Target, the antiterminator LoaP from Eubacteriales (possibly a single domain of it): MTINYFVFFVQTGKEQMACDFLNKMMNDINTVAFIPKIEVIYKKSKNTHKELKPMFAGYVIVRTLMDAESFITEAIMTTKYIKWFINLLGKQEPDCMALNEQESNFILSLCNKDYIVEQSLGLIKGDQIIINSGPLKGRESRIKRIDRHKRRALIELQFMGQIRNVYVSLEILSKSREGFPINNITALEC

Starting design, a 66-residue minibinder: MKEEEERIEFEFKVVKLLLELLSPIKDKEDFRAMFFKLMELAVGRPVDSFDEVQEEIEEIVKKERK

Predicted starting complex, target first:
């Protein structure tokens, strides 16, 4: 049995309802629809607030063990009355899949069990970014830009054969030019 | 167009209603059959008739729970 990944393109803002619908109409032990989401963290007054945003606005991913022909047939029938399902992507690919194994593995490696890309924590030493924890650990070379004020990093990934730039949450705990303490985490308090 | 956006919002409300009302149905094929049956009531209905469509759907679901 082969794991296949399909992608539905839906009207922006309808992703969660589309995901819930697909999981009700097509879900079994071998098929699940999901939306990779990015944890966004900001402070308002004295409170820290977390918000979830779709990593790829307008897209819902389906992981299935169904053969591609059977899945495509059932998906078309299931969504035929619903105009906010705009397109099923991957039908014209050689293997009838929207995401290859490398793309899906990387995206899922960033996610927790609920398909959420959580905040990473890191440090800046000179020109070097060091990630201590979170999904960006070991992936520092993927970081194109950091916005410390907005607590986010712009990363590069491949999605449906296209290079995409996406923001993910990154908190930089300290910034130093040299002499960064390597064995005293409590010294990172400002 | 505004008309297409209104049709999409109408369909969104109908799908939301059906997912909520039919949630007690555990069998996938029974769920799908009832969903398609009730969705047919909404196809082609004026976008300003949602309240009427909702009442019709709710009455059918109430009878089917017997």
């Amino acid at each position: 049995m082969t794991i296949n990944y399909f992608v539905f393109f839906v009207q922006t803002g309808k992703e969660q309802m589309a995901c819930d619908f697909l999981n009700k109409m097509m879900n079994d032990i071998n098929t699940v629809a999901f939306i990779p989401k990015i944890e966004v963290i900001y402070k308002k007054s004295k409170n820290t607030h977390k918000e979830l945003k779709p990593m790829f606005a307008g897209y819902v991913i389906v992981r299935t063990l169904m053969d591609a022909e059977s899945f495509i047939t059932e998906a078309i029938m299931t969504t035929k009355y619903i105009k906010w399902f705009i397109n099923l992507l991957g039908k014209q690919e050689p293997d009838c899949m929207a995401l290859n194994e490398q793309e899906s593995n990387f995206i899922l490696s960033l996610c927790n069990k609920d398909y959420i890309v959580e905040q990473s924590l890191g440090l800046i030493k000179g020109d070097q970014i060091i990630i201590n924890s979170g999904p960006l650990k070991g992936r520092e070379s993927r970081i194109k830009r950091i916005d410390r004020h907005k607590r986010r990093a712009l990363i590069e990934l491949q999605f449906m054969g296209q290079i995409r730039n996406v923001y993910v949450s990154l908190e930089i705990l300290s910034k130093s030019r040299e002499g960064f303490p390597i064995n005293n985490i409590t010294a990172l308090e400002c | 167009m505004k008309e297409e956006e209104e049709r999409i919002e109408f369909e969104f409300k109908v799908v939301k209603l059906l997912l909520e009302l039919l949630s007690p149905i555990k069998d996938k094929e029974d769920f799908r059959a009832m969903f398609f049956k009730l969705m047919e009531l909404a196809v082609g209905r004026p976008v300003d008739s949602f309240d009427e469509v909702q009442e019709e759907i709710e009455e059918i679901v109430k009878k089917e729970r017997k």

The site on LoaP combined nonpolar and aromatic side chains (Met17, Phe21, Met25, Tyr81, Ile82, Trp84) with polar and charged ones (Lys14, Asp20, Lys24, Glu74, Thr78, Lys83). The binder met it with helices 1 and 2. All structures and effects described here came from computation, and none was measured experimentally. Each trial changed the template, meaning the best design up to that point, and was compared with it.

## Trial 1: R32M

Binder Arg32, in helix 2, lay against target Met25, hydrogen-bonded to its backbone and to Thr78, and formed a salt bridge with Glu74. R32M was predicted to be severely damaging and was dropped. The variant could not be placed reliably on the target. Methionine keeps a long side chain but has no charge or hydrogen-bond donor, which probably left these polar partners unsatisfied.

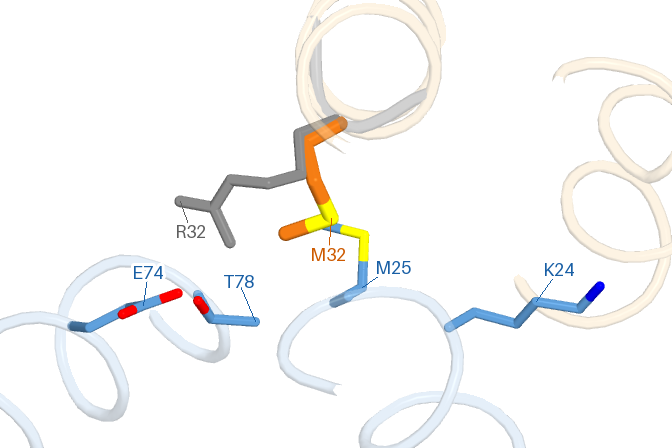
R32M laid onto the earlier pose near target Met25, Glu74 and Thr78, with the old side chain gray, the new one orange and target residues blue. Throughout, dashed lines are the polar contacts of just the one model drawn; the text counts only contacts that most of the models share.

## Trial 2: E11Q+K28R

In helix 1, binder Glu11 touched target Lys83 and hydrogen-bonded to its backbone, while Lys28 in helix 2 paired with target Glu74. E11Q+K28R was predicted to bind better and became the template.

Gln11 hydrogen-bonded to the backbone of both Tyr81 and Lys83 and rested against Ile82 and Lys83. Arg28 traded the salt bridge for a hydrogen bond to the Met26 backbone and contact with Asn27. Binder Val15 and Leu19 lost touch with target Met17 and Asp20, respectively. Glutamine's amide can donate hydrogen bonds as well as accept them, which may suit exposed backbone, but neither substitution could be credited alone.

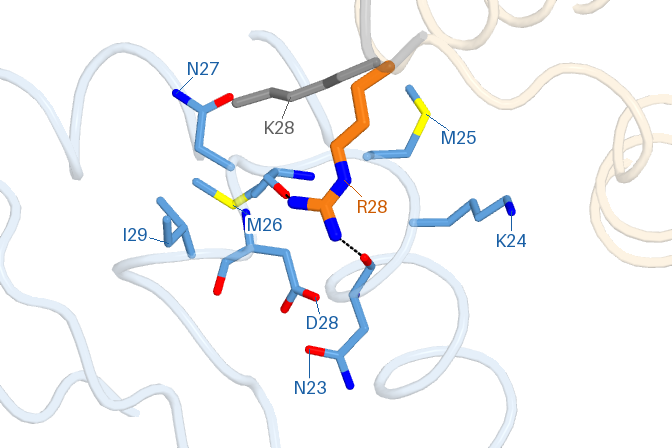
K28R beside the target stretch from Asn23 to Ile29.

## Trial 3: K16R

K16R altered a helix 1 lysine that leaned on target Met17. The ranking hardly moved, and the template kept lysine. Arginine made the same contact, suggesting that either long aliphatic stem served.

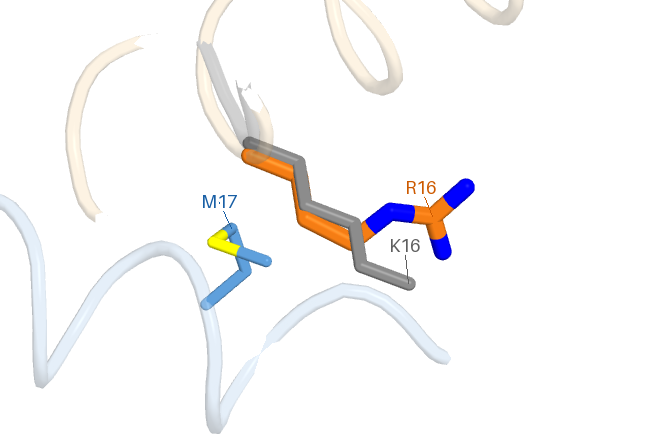
K16R next to target Met17.

## Trial 4: P24E

Binder Pro24, in the loop between helices 1 and 2, had no lasting contact with the target. P24E ranked far lower and was discarded. No dependable binding pose emerged, and the contacts did not explain why. Proline's restricted backbone may have helped hold the two helices in position.

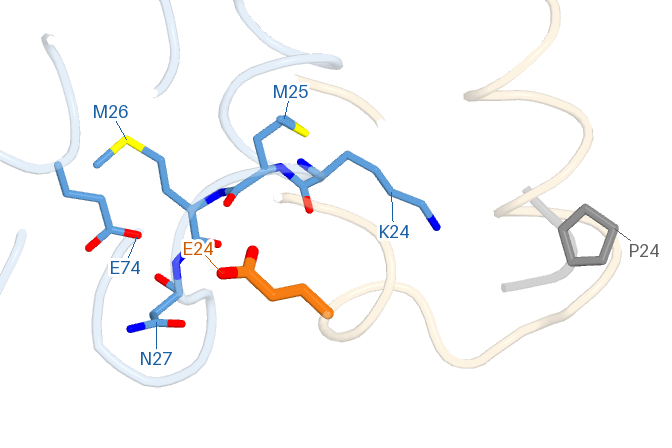
P24E laid onto the earlier pose near target Lys24 to Asn27 and Glu74.

## Trial 5: M39F

Met39 in the binder's helix 2 rested on target Tyr81. M39F was predicted to be advantageous and was carried forward.

Phe39 reached Ile82 as well as Tyr81, and its broad, rigid ring plausibly covered this nonpolar patch more fully. Elsewhere, binder Glu4 gained a salt bridge with target Lys83, Ile8 shifted from Lys14 to Lys83, and Val15 from Ile82 to Met17. Binder Glu40 lost contact with Tyr81.

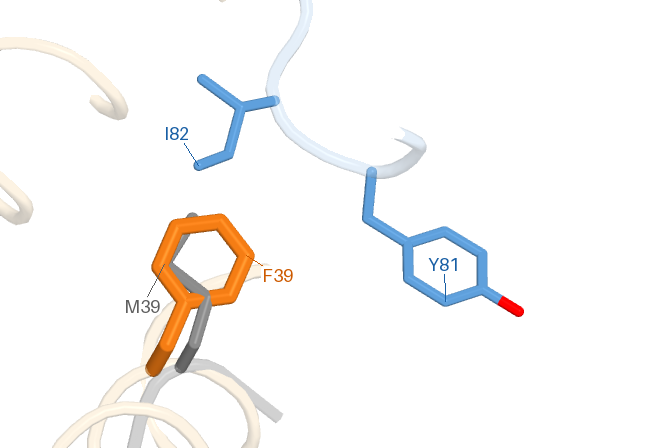
M39F with target Tyr81 and Ile82.

## Trial 6: F12R+K16L

Binder Phe12 sat against target Lys14, Met17 and Trp84, and Lys16, a helical turn away, also touched Met17. F12R+K16L was predicted to bind far worse and was not kept. The complex had no trustworthy pose. Replacing an aromatic ring with a positive charge beside Lys14 was the likelier cause, although the two substitutions were not separated.

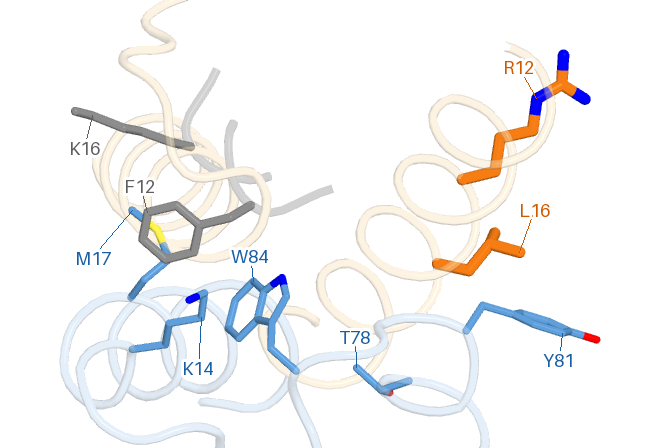
F12R+K16L laid onto the earlier pose, with target Lys14, Met17, Thr78, Tyr81 and Trp84.

## Trial 7: L19M

Leu19, in helix 1, contacted target Asp20, Phe21 and Lys24. With L19M the design ranked higher, and it became the template. Met19 kept the same partners, while the backbone of binder Ile25 gained a hydrogen bond to target Lys24. The unbranched, flexible methionine may have fitted more easily and let the nearby loop settle.

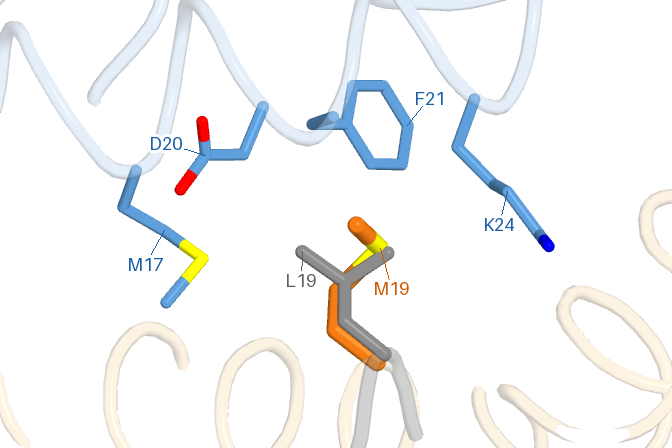
L19M among target Met17, Asp20, Phe21 and Lys24.

## Trial 8: E40F+K63E

Neither Glu40 in helix 2 nor Lys63 in helix 3 consistently touched the target. E40F+K63E made no real difference to predicted binding, so the template stayed. Phe40 reached target Tyr81, but binder Phe36 lost contact with Thr78, perhaps offsetting the gain. Glu63 remained off the interface.

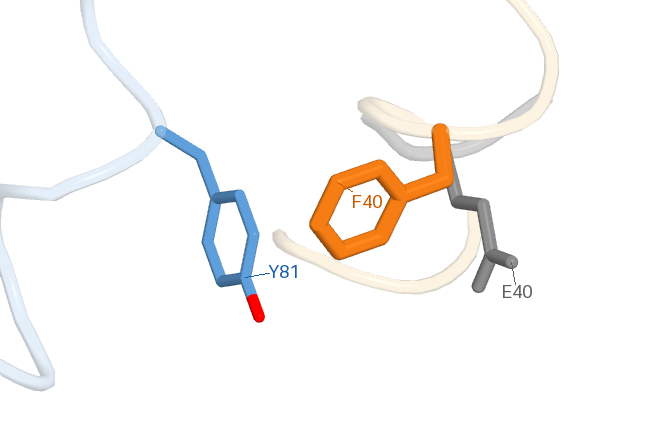
E40F beside target Tyr81.

## Trial 9: K37E

K37E reversed the charge at a helix 2 position with no regular partner on the target. It was predicted to be tolerated but brought no gain and was not retained. Glutamate found no partner either, which likely explained the indifference.

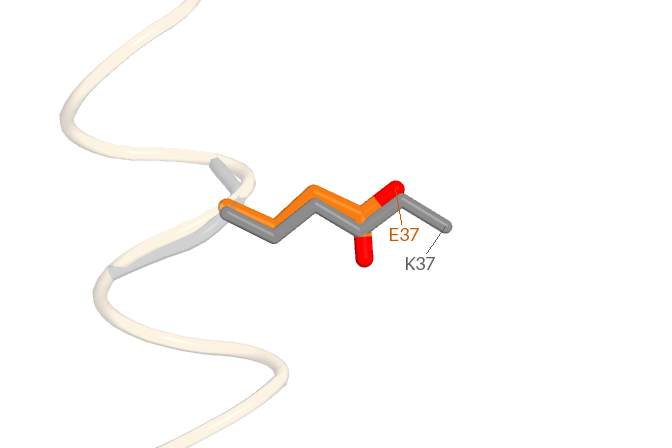
K37E, with no target residue near enough to be drawn.

## Trial 10: I25V+R65L

Binder Ile25, in the loop, hydrogen-bonded through its backbone to target Lys24, whereas Arg65 in helix 3 had no persistent contact. I25V+R65L ranked about level with the template, which was kept. Val25 only grazed Lys24 and Leu65 stayed clear of the target, suggesting that the loop's hydrogen bond was dispensable.

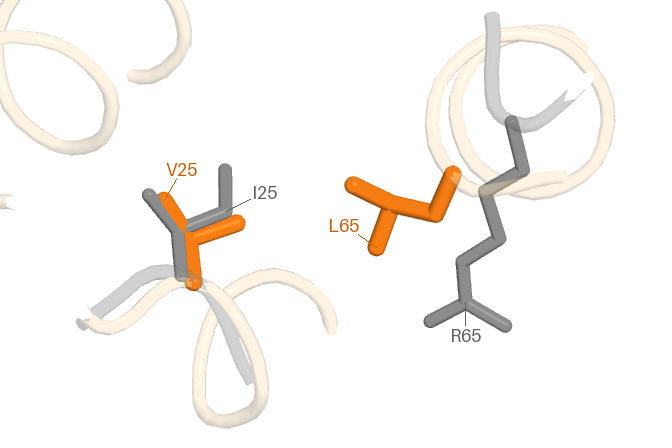
I25V+R65L, with no target residue within drawing range.

## Trial 11: F12Y+L22M

F12Y+L22M changed the ring lying against target Lys14, Met17 and Trp84, along with a helix 1 leucine outside the interface. Predicted binding was essentially unchanged, and neither substitution was adopted.

Tyr12 preserved the phenylalanine's contacts, consistent with a site that suits an aromatic ring, and Met22 found no partner. Binder Phe35 gained contact with target Ile82, while the hydrogen bond from Ile25 to target Lys24 disappeared.

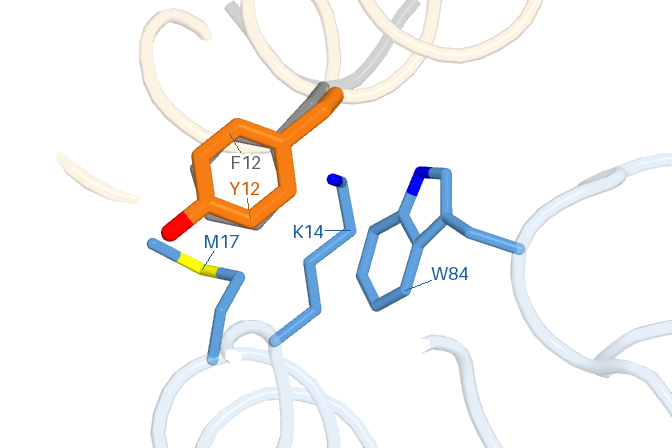
F12Y against target Lys14, Met17 and Trp84.

## Trial 12: E64R

Binder Glu64 lay in helix 3, out of steady contact with LoaP. E64R was predicted to be neutral and was set aside. Arginine did not engage the target either, so the charge here probably mattered little.

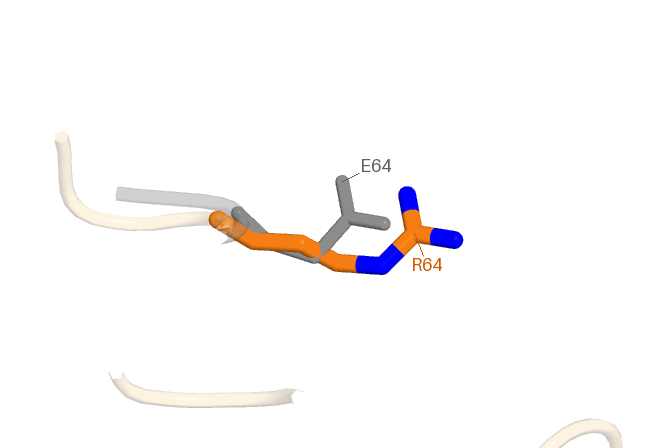
E64R, with no target residue close enough to show.

## Trial 13: I8A+E9Y

In helix 1, Ile8 packed against target Lys83 and Trp84, and Glu9 formed a salt bridge with target Lys14. I8A+E9Y ranked far below the template and was dropped.

Ala8 merely brushed Gln11 and Trp84 of the target, Tyr9 held no contact, and the salt bridge between binder Glu4 and target Lys83 also vanished. Lost nonpolar bulk and lost charge pairing could both have contributed.

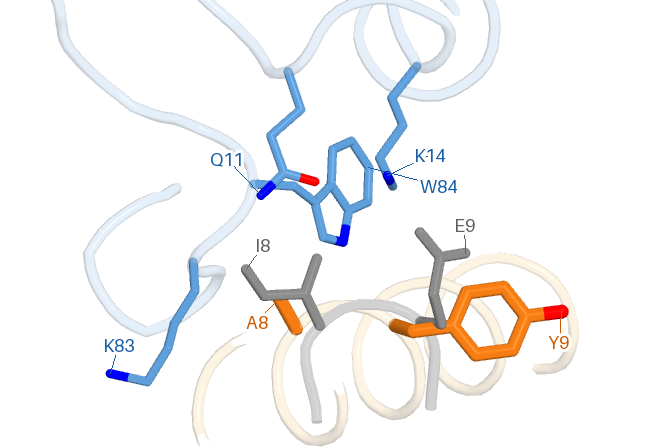
I8A+E9Y near target Gln11, Lys14, Lys83 and Trp84.

## Trial 14: E40F

E40F was tried alone, again replacing a glutamate without a steady target partner. It left the ranking about the same, and the template was unchanged. As in trial 8, Phe40 touched target Tyr81 while binder Phe36 lost Thr78. K63E therefore did not appear to have masked a benefit.

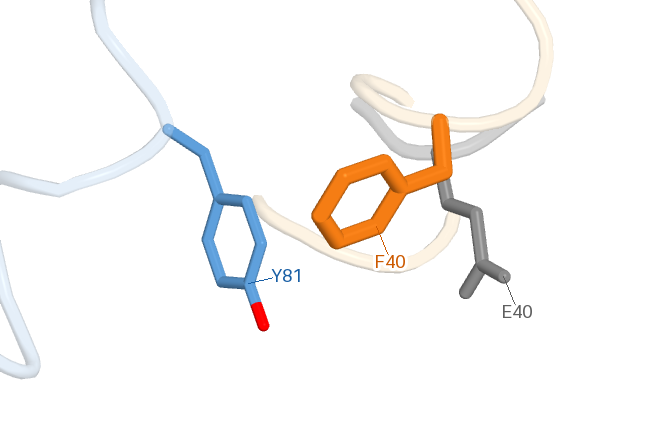
E40F on its own, next to target Tyr81.

## Trial 15: R32K

In the template, binder Arg32 lay on target Met25 and hydrogen-bonded to its backbone and to Thr78. R32K was predicted to be tolerated, without improvement, so arginine stayed.

Lys32 kept the packing on Met25 and exchanged the hydrogen bonds for a salt bridge with Glu74. Set against R32M, which was tried on an earlier template, this suggested that a long, positively charged side chain mattered more than arginine's particular bonds.

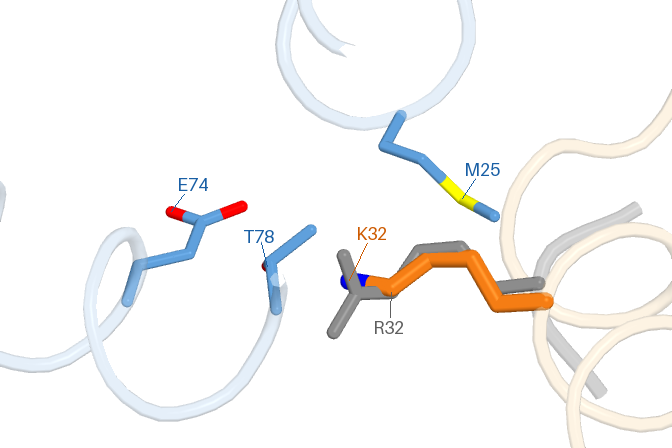
R32K with target Met25, Glu74 and Thr78.

## The best design

The design from trial 7, carrying E11Q+L19M+K28R+M39F, was the best overall. It ranked far higher than the start, and its interface was predicted with confidence.

Final sequence: MKEEEERIEFQFKVVKLLMELLSPIKDREDFRAMFFKLFELAVGRPVDSFDEVQEEIEEIVKKERK

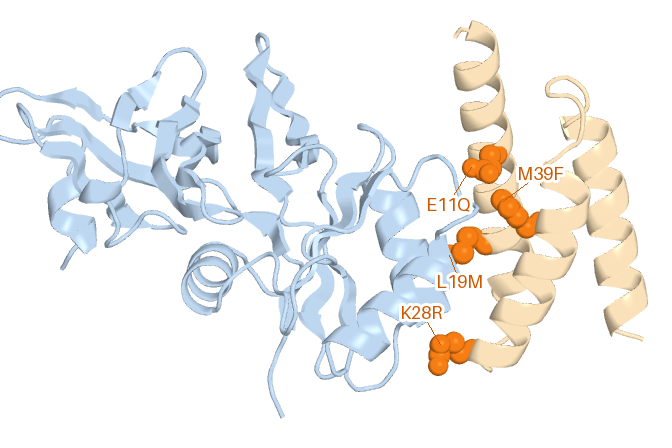
The final complex, with the target pale blue, the binder pale orange and side chains that differ from the start as orange spheres.

## What the predictions favored

On helix 1, the predictions favored an aromatic ring at binder position 12 against target Met17 and Trp84, and methionine over leucine at 19 beside Phe21 and Lys24. Ile8 on Trp84 and Glu9 opposite Lys14 were worth keeping, judged as a pair. Gln11, bonded to the target backbone at Tyr81 and Lys83, was favored together with Arg28, which ended up against Met26.

On helix 2, position 32 called for arginine or lysine near target Met25, Glu74 and Thr78, and position 39 for phenylalanine over Tyr81 and Ile82. Binder Phe31, Phe35 and Phe36 covered target Met25 but were never varied.

The changes to avoid were methionine at 32, glutamate in place of the loop's Pro24, and the combinations F12R+K16L and I8A+E9Y. An extra ring at 40, charge reversal at 37 and the helix 3 substitutions offered no predicted gain.